An isoleucine projecting from a helix marked the centre of the site on the target, a phosphofructokinase from Pleomorphomonadaceae. Around it lay a tyrosine, a mixture of basic and acidic side chains, and a neighbouring strand running into a loop. The binder was a helical miniprotein of 70 residues. All structures and binding outcomes described here were computed by a model, and none was measured.

Target sequence: MKPIVTLTLNPSIDDTAEAEVVKHTHKIRITNEQHDPGGGGINVTRVIQELGGSSIALYMSGGTTGQMFDELLAARNIPRRRIPIAQSTRVAHLVYERSTGLEYRFIPEGPEVSEIEWKRCLYALKDLEWDWCVGSGSLPRGMPENFYVQLADLVLERGGNLVLDTSGKPLDLALERGGITLFKPSEGEFAKLVGRPLPTVDDMVPAAKELIGSGRVKMIAITMGGDGALLVTADNHLFLKAPDVEVKSASGAGDSFVGGMVYGLASGLIPEDAFRLGVASGTASVMMPGTQLCQKADVDRILEEIGAHQHNW

Starting binder sequence: PTVEEYLEMLKTGNFTDDEVIDLLVEISDFLEQNPDISQGILDENTRISAGTDPAKIREDYIDLLEKALQ

A model of the two together, with the target as the first chain:
């Protein structure tokens, strides 16, 4: 099996910490500070590696913070292809307020990239061997809104499969181009894309089938947090309620779902079984604190509980 | 291509604007992937590739590749 390639175009160092009270105008003392490499495609590669698969993370990083980001990936033995950029990689700050149980998130826009810098991402993909490409996350400043259209053109020209986990105008353009293998919105993202409320699974299925029938995408996986997830293909649909687990962190659950499902599909599972693996991976991820993502042992146990066939991995 | 071949393309080639950008992307990647050739010039490669004026970038890569041949 060729490695699954993932793209993280606007990665971040995720600086997470805790405070008792977050009070404006005062010095706020934090504890339990951690630095983790952030970005949707990075997390997908981490999950595929945890599940025993092969993946390579293609990413842009620059400046002193980019060097720190690279070192965080190296420390975790994440297979990667770096595209150097001149401007500094962003740092995102997340503070958990113990007194309220609420979170504060400070998310910078990130670096601006040049035409040569972002085109090197597409050029590097031509040098790598893969059948599955995952485009995940927002585009940094300087990139064209049609970047994911250009990615789709490259993927389809070589007979590959494109998975998208993104939103906004870049997603709209990529869907208009069509030929995407898998699209994974949240419930809210899907309703926004369709342009009307979709309060039930029964409302979501016809809307998803319209996108599939038009050739925009082959299958759609809609995640609904603790309520579960919905898979829609041309032939059928499957709703899975999420198993009840103690939630320690929802961070990275969507990326873990994508990692599990894409690993399943690339391994030759039918869409329904790959989807079950995705649900199990996302569920396992919420059991872990911070940004630690899923553990294989938890994924395997949860997958057995939801009754999916377990292929020899 | 070799450093000499890239340098010749940059000095003598007739390119549309899109074609020259594609060549500059290729050269930027080539330098990153070939550390024996690029020893001591990787920071310059990153600086040049961050530019926005293709004519300036072309001239800067000519200068950089000439240095690499020394």
């Amino acid at each position: 099996m060729k490695p699954i390639v993932t793209l993280t175009l606007n990665p971040s160092i995720d600086d997470t910490a805790e405070a008792e009270v977050v009070k404006h105008t005062h010095k706020i003392r934090i504890t339990n500070e951690q630095h983790d490499p952030g970005g949707g495609g990075i997390n997908v590669t981490r999950v595929i590696q945890e599940l025993g698969g092969s993946s390579i993370a293609l990413y842009m990083s620059g400046g002193t913070t980019g060097q720190m980001f690279d070192e965080l990936l190296a420390a975790r033995n994440i297979p990667r292809r770096r595209i150097p950029i001149a401007q500094s990689t962003r740092v995102a700050h997340l503070v958990y307020e113990r007194s309220t149980g609420l979170e504060y998130r400070f998310i910078p826009e990130g670096p601006e990239v040049s035409e040569i810098e972002w085109k090197r991402c597409l050029y590097a993909l031509k040098d790598l061997e893969w059948d599955w490409c995952v485009g995940s996350g927002s585009l940094p400043r300087g990139m064209p809104e049609n970047f994911y259209v250009q990615l789709a053109d490259l993927v389809l020209e070589r007979g590959g499969n494109l998975v998208l986990d993104t939103s906004g105008k870049p997603l709209d353009l990529a869907l208009e181009r069509g030929g995407i293998t898998l699209f994974k919105p949240s419930e809210g993202e899907f309703a926004k894309l369709v342009g009307r409320p979709l309060p039930t699974v029964d409302d979501m299925v016809p809307a998803a089938k319209e996108l599939i029938g038009s050739g925009r995408v082959k299958m759609i996986a809609i995640t609904m947090g603790g309520d579960g997830a919905l898979l829609v293909t041309a032939d059928n649909h499957l709703f899975l309620k999420a198993p009840d687990v103690e939630v320690k962190s929802a961070s990275g659950a969507g990326d873990s779902f994508v990692g599990g499902m894409v690993y399943g599909l690339a391994s030759g599972l039918i869409p329904e079984d790959a989807f079950r693996l995705g649900v199990a991976s996302g569920t396992a991820s919420v059991m872990m604190p911070g940004t630690q993502l899923c553990q294989k042992a938890d994924v395997d146990r949860i997958l057995e509980e939801i009754g999916a066939h377990q292929h020899n991995w | 291509p070799t450093v000499e071949e890239y340098l010749e393309m940059l000095k003598t080639g007739n390119f549309t604007d899109d074609e020259v950008i594609d060549l500059l992307v290729e050269i930027s990647d080539f330098l990153e992937q070939n550390p024996d050739i690029s020893q001591g010039i990787l920071d310059e490669n990153t600086r040049i590739s961050a530019g926005t004026d293709p004519a300036k970038i072309r001239e800067d890569y000519i200068d950089l590749l000439e240095k690499a041949l020394q």

In the starting complex, the binder's second helix lay against the target helix bearing that isoleucine, Ile116, together with Lys119, Arg120 and Tyr123. The binder's third helix reached the target's loop residues Ile85, Ala86 and Ser114. Each swap below refers to the binder and was made on the best design so far.

The first trial was p.Ala50Leu, in the third helix, where the alanine only grazed the target's Ala86, Ser114 and Glu117. It was predicted to be strongly deleterious and was dropped. The variant could not be placed reliably on the target, so its contacts were unknown. Leucine probably needed more room than this spot offered, since a light contact need not mean an empty pocket.

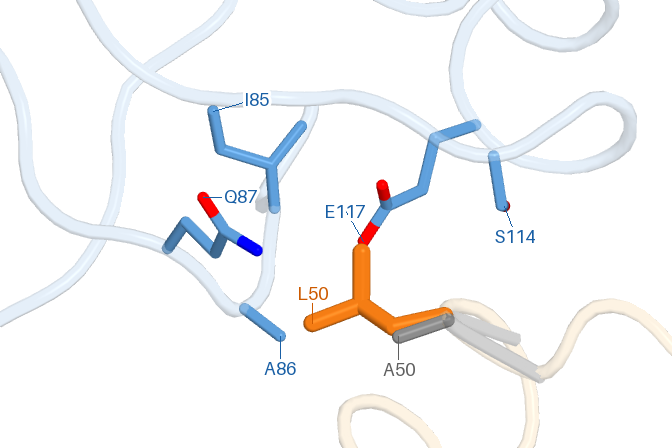
The p.Ala50Leu variant laid onto the earlier design's pose, with the old side chain in gray, the new one in orange, and target residues Ile85, Ala86, Gln87, Ser114 and Glu117 in blue. Here and below, any dashes link polar atoms that lie close in one sampled model; only those that persist from model to model count as bonds in the text.

Next came p.Val25Ala, in the second helix. The valine nestled among the target's Ile116, Lys119, Arg120 and Tyr123. This swap too was predicted to be severely deleterious, and valine stayed. No dependable binding arrangement emerged. Lysine and arginine have long hydrocarbon stems that can form a greasy surface with isoleucine and tyrosine, and alanine was presumably too short to cover it.

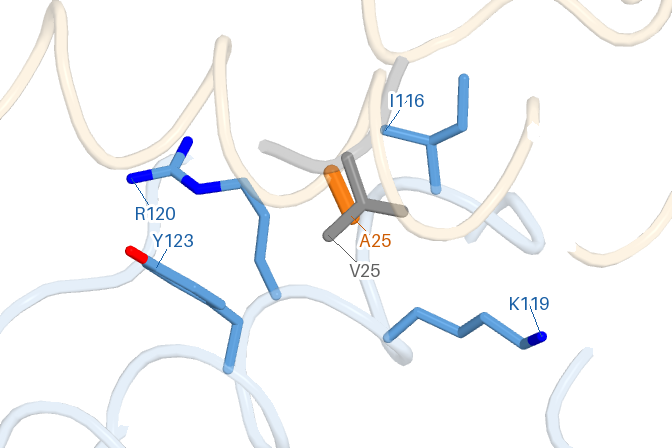
The p.Val25Ala swap beside target residues Ile116, Lys119, Arg120 and Tyr123.

One turn along the same helix, p.Asp29Tyr replaced an aspartate that formed salt bridges with the target's Arg81 and Arg120 and leaned on Tyr123, while sitting close to the like charge of Asp127. The predicted effect was strongly beneficial, and the variant became the best design so far. The tyrosine hydrogen bonded to the target's Arg81 and Asp127 and lay against Tyr123, Ala124 and Asp127. Elsewhere, binder Thr46 gained contact with target Pro84, and binder Ser49 gained a hydrogen bond to target Arg120, while binder Ile21 lost touch with target Lys119. Relief of charge repulsion and the ring's broader packing likely outweighed the lost salt bridges.

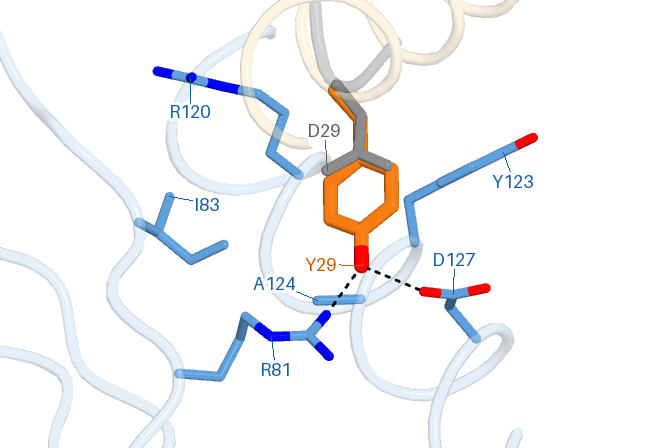
The p.Asp29Tyr swap among target residues Arg81, Ile83, Arg120, Tyr123, Ala124 and Asp127.

With Tyr29 in place, p.Glu32Ile changed a second-helix glutamate that rested on Pro84 in the target's strand. The prediction was strongly deleterious, so glutamate was retained. The complex was too uncertain to read contacts from. Isoleucine might seem a natural partner for proline, but its stiff, branched shape may have fitted poorly, or the acid may have mattered near the target's arginines.

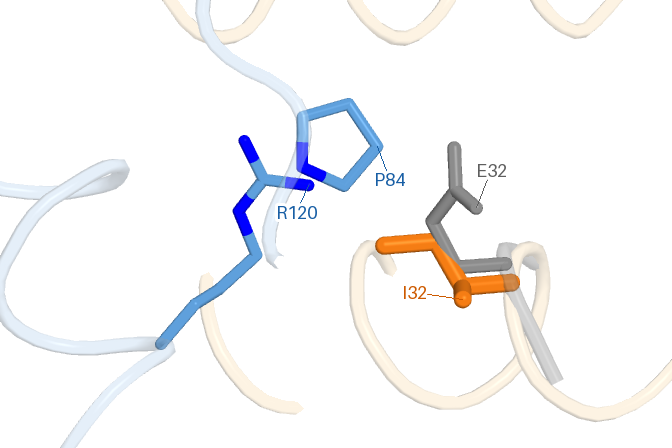
The p.Glu32Ile variant laid onto the earlier design's pose, with target residues Pro84 and Arg120.

The fifth trial, p.Asp22Asn, altered an aspartate earlier in the second helix that formed a salt bridge with the target's Lys119. It was predicted to be neutral and was not carried forward. The asparagine merely brushed the lysine. The salt bridge therefore seemed to contribute little, as is common for ion pairs that compete with water.

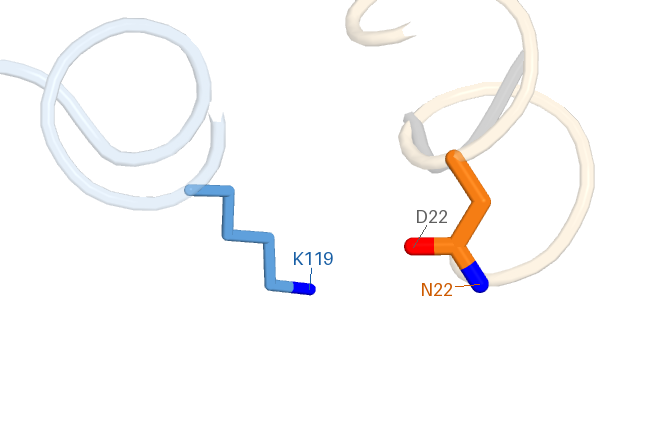
The p.Asp22Asn swap next to target residue Lys119.

In p.Ser28Glu, the residue exchanged was a second-helix serine hydrogen bonded to the target's Arg120. A large deleterious effect was predicted, and the serine remained. The model found no convincing placement for this binder. Although glutamate could in principle pair with arginine, it was probably too long for a gap that serine already spanned.

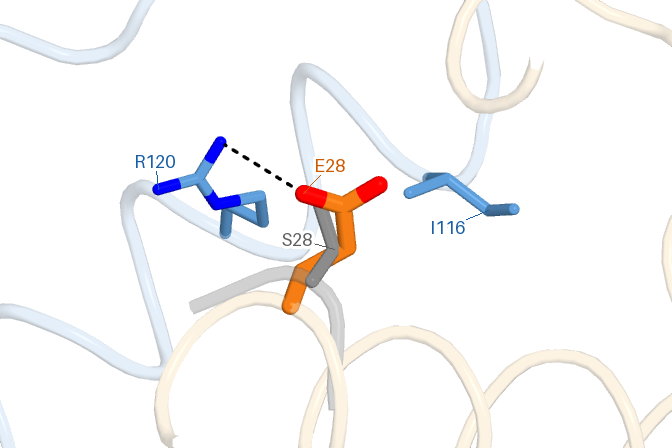
The p.Ser28Glu swap with target residues Ile116 and Arg120.

The seventh trial returned to position 29 with p.Tyr29Glu. The tyrosine had hydrogen bonded to the target's Arg81 and Asp127 and covered Tyr123 and Ala124. Glutamate was predicted to be highly deleterious and was discarded. There was no trustworthy structure to inspect, but the swap removed the ring and would have put an acid back near the target's Asp127, plausibly recreating the starting aspartate's difficulty.

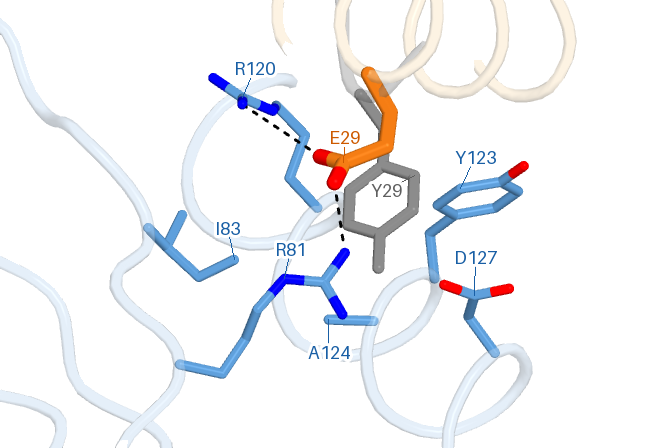
The p.Tyr29Glu swap among target residues Arg81, Ile83, Arg120, Tyr123, Ala124 and Asp127.

Then p.Tyr29His exchanged the same tyrosine, with its bonds to the target's Arg81 and Asp127, for a smaller ring. The predicted outcome was neutral, and Tyr29 kept its place. Histidine still lay against the target's Tyr123, Ala124 and Asp127 and hydrogen bonded to Asp127. The bond to Arg81 was gone, as was the one between binder Ser49 and target Arg120. Taken together, the variants suggested that position 29 needed a ring able to pack here and bond to Asp127, with the link to Arg81 dispensable.

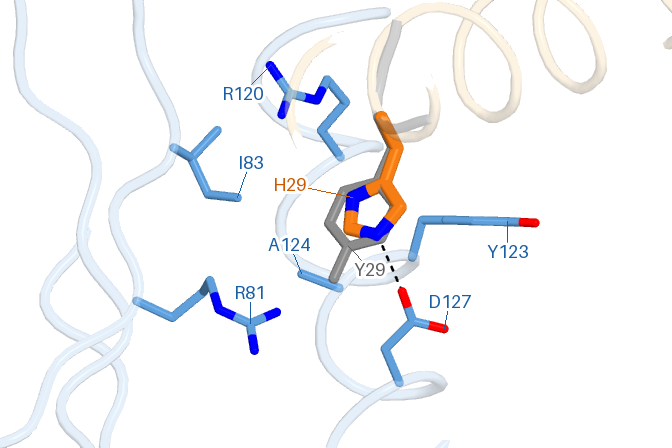
The p.Tyr29His swap among target residues Arg81, Ile83, Arg120, Tyr123, Ala124 and Asp127.

In the third helix, p.Ser49Asp replaced a serine that made a backbone hydrogen bond with the target's Ser114 and also bonded to Arg120. It was predicted to be strongly deleterious and was set aside. Yet the aspartate kept the backbone bond, touched the target's Ile116 and formed a salt bridge with Arg120, although binder Thr46 lost its contact with target Pro84. These contacts did not explain so large a drop. Repulsion from the target's nearby Glu117, or the cost of stripping water from a charged group, may have contributed.

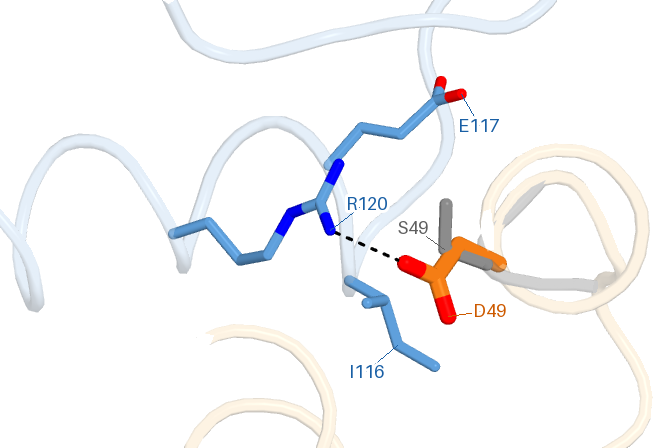
The p.Ser49Asp swap beside target residues Ile116, Glu117 and Arg120.

The tenth trial, p.Val25Asp, revisited the valine seated among the target's Ile116, Lys119, Arg120 and Tyr123. The model predicted a severely deleterious effect, leaving the best design so far unchanged. It settled on no clear binding mode. As with alanine, the likely cause was lost hydrophobic packing, which the neighbouring positive charges apparently could not make up for.

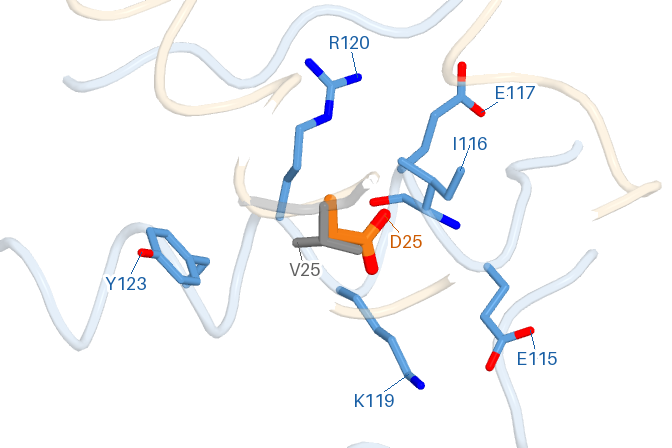
The p.Val25Asp variant laid onto the earlier design's pose, with target residues Glu115, Ile116, Glu117, Lys119, Arg120 and Tyr123.

Toward the end of the second helix, p.Gln33Met changed a glutamine that was only in glancing contact with the target's Arg81. This swap was predicted to be beneficial, and it joined Tyr29 in the best design so far. Methionine settled against Arg81. Its flexible, nonpolar side chain probably suited the arginine's stem and flat face better than a water-loving amide had.

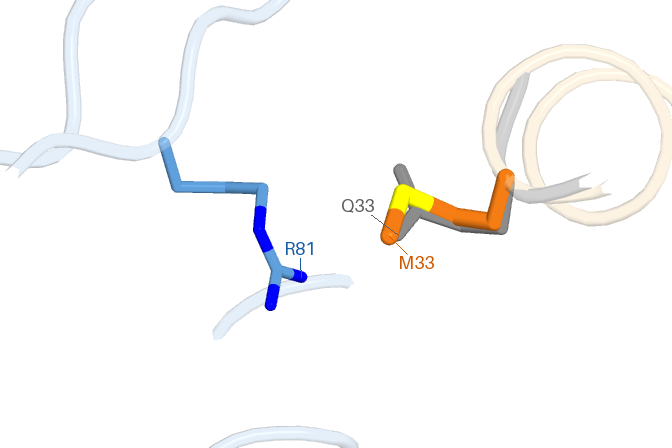
The p.Gln33Met swap next to target residue Arg81.

On that background, p.Ala50Ser added a hydroxyl to the third-helix alanine that skimmed the target's Ala86, Ser114 and Glu117. The prediction was deleterious, though less so than for leucine, and alanine stayed. Serine skimmed the same residues, so the contacts gave no explanation. One reading consistent with both swaps was a tight spot with no room for bulk and no good partner for a hydroxyl.

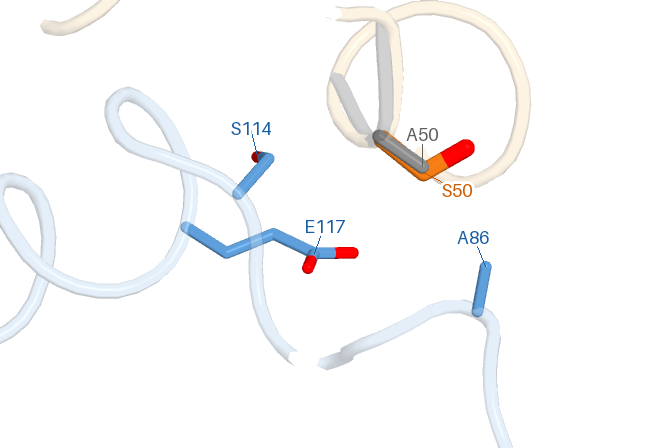
The p.Ala50Ser swap with target residues Ala86, Ser114 and Glu117.

The thirteenth trial repeated p.Glu32Ile, now next to Met33, with the glutamate still resting on the target's Pro84. Once again it was predicted to be strongly deleterious and was rejected. The binder's position was again unresolved. Whether shape or charge was responsible remained open, but the result held with either neighbour at position 33.

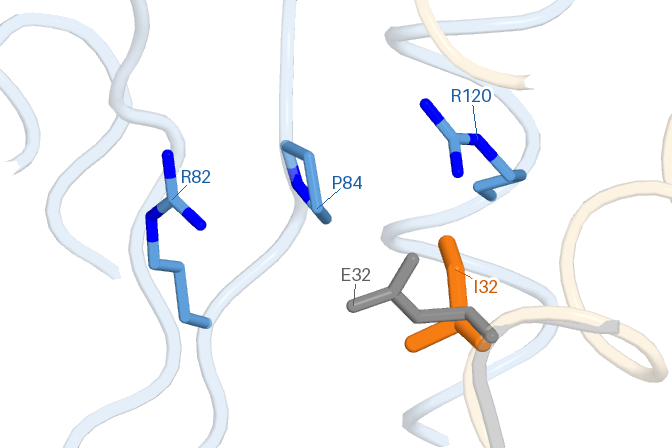
The p.Glu32Ile variant laid onto the earlier design's pose, with target residues Arg82, Pro84 and Arg120.

With p.Glu26Pro, the change fell on a second-helix glutamate lying against the target's Tyr123. A deleterious effect was predicted, and glutamate was kept. Proline still touched Tyr123, so the cost more likely lay in the binder's own backbone. Proline lacks the amide hydrogen needed for helical hydrogen bonding and may have strained the helix that carried most of the interface.

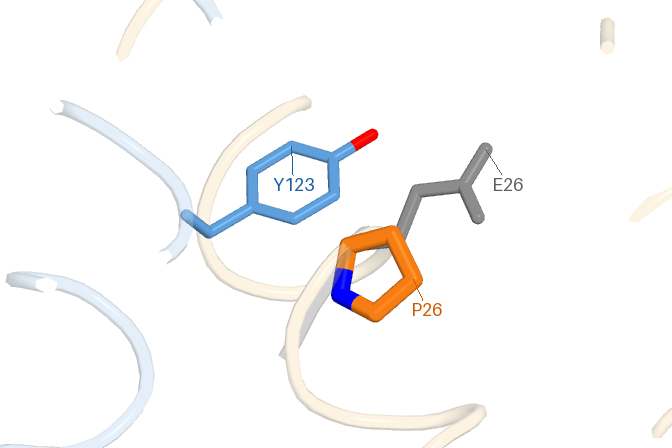
The p.Glu26Pro swap next to target residue Tyr123.

The swap p.Ser49Ala took the hydroxyl from the third-helix serine, which in this design touched the target's Ile116, hydrogen bonded to Arg120 and made a backbone bond with Ser114. It was predicted to be deleterious and was not adopted. Alanine retained only the backbone bond. Considered alongside the aspartate result, this suggested that the position suited a small, uncharged side chain able to hydrogen bond.

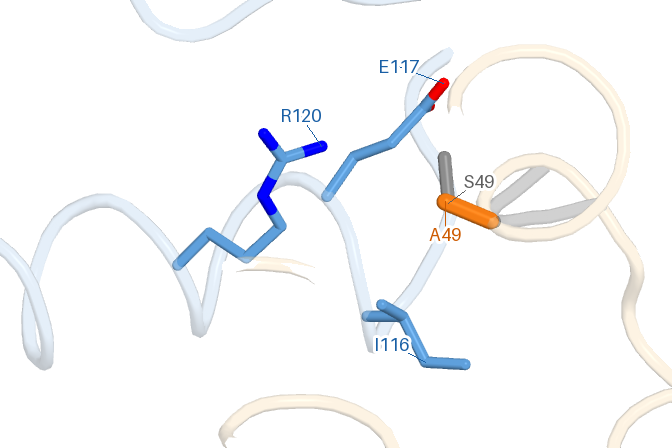
The p.Ser49Ala swap beside target residues Ile116, Glu117 and Arg120.

The best design overall was p.Asp29Tyr/p.Gln33Met. Together these swaps were predicted to be strongly beneficial relative to the start, and the interface was modelled with confidence.

Final binder sequence: PTVEEYLEMLKTGNFTDDEVIDLLVEISYFLEMNPDISQGILDENTRISAGTDPAKIREDYIDLLEKALQ

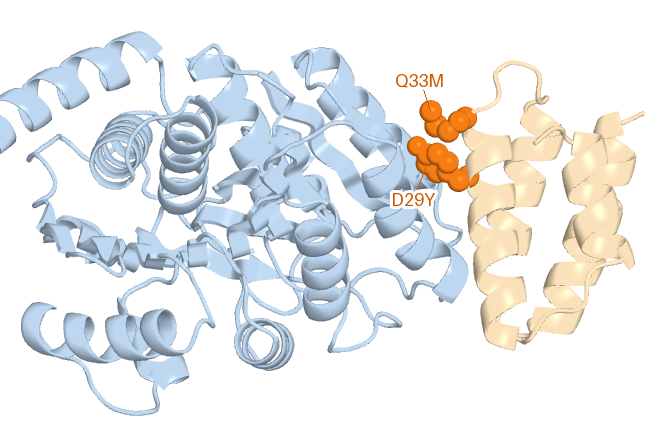
The whole final complex, with the target in pale blue, the binder in pale orange, and the side chains changed by p.Asp29Tyr/p.Gln33Met as orange spheres.

Against this target, the predictions favored a binder helix with a hydrophobic valine at position 25, set among the target's Ile116, Lys119, Arg120 and Tyr123. They also favored a hydrogen-bonding ring, tyrosine or histidine, at position 29 facing the target's Tyr123, Ala124 and Asp127, and a flexible nonpolar methionine at position 33 against its Arg81. Binder Ile21, Leu24 and Ile57 surrounded the target's Ile116, and binder Thr46 covered its Pro84 to Ala86, though none of these was varied. Serines were preferred at binder positions 28 and 49, both bonding to target Arg120, along with a small alanine at 50 and glutamate over isoleucine at 32. The charge at 22 appeared optional.

The predictions disfavored shrinking position 25, adding bulk or a hydroxyl at 50, and placing proline at 26 within the main binding helix. They also disfavored acids at 25, 28, 29 and 49. Despite the site's lysine and arginines, close packing and uncharged hydrogen bonds were predicted to serve a binder better at those positions than a negative charge.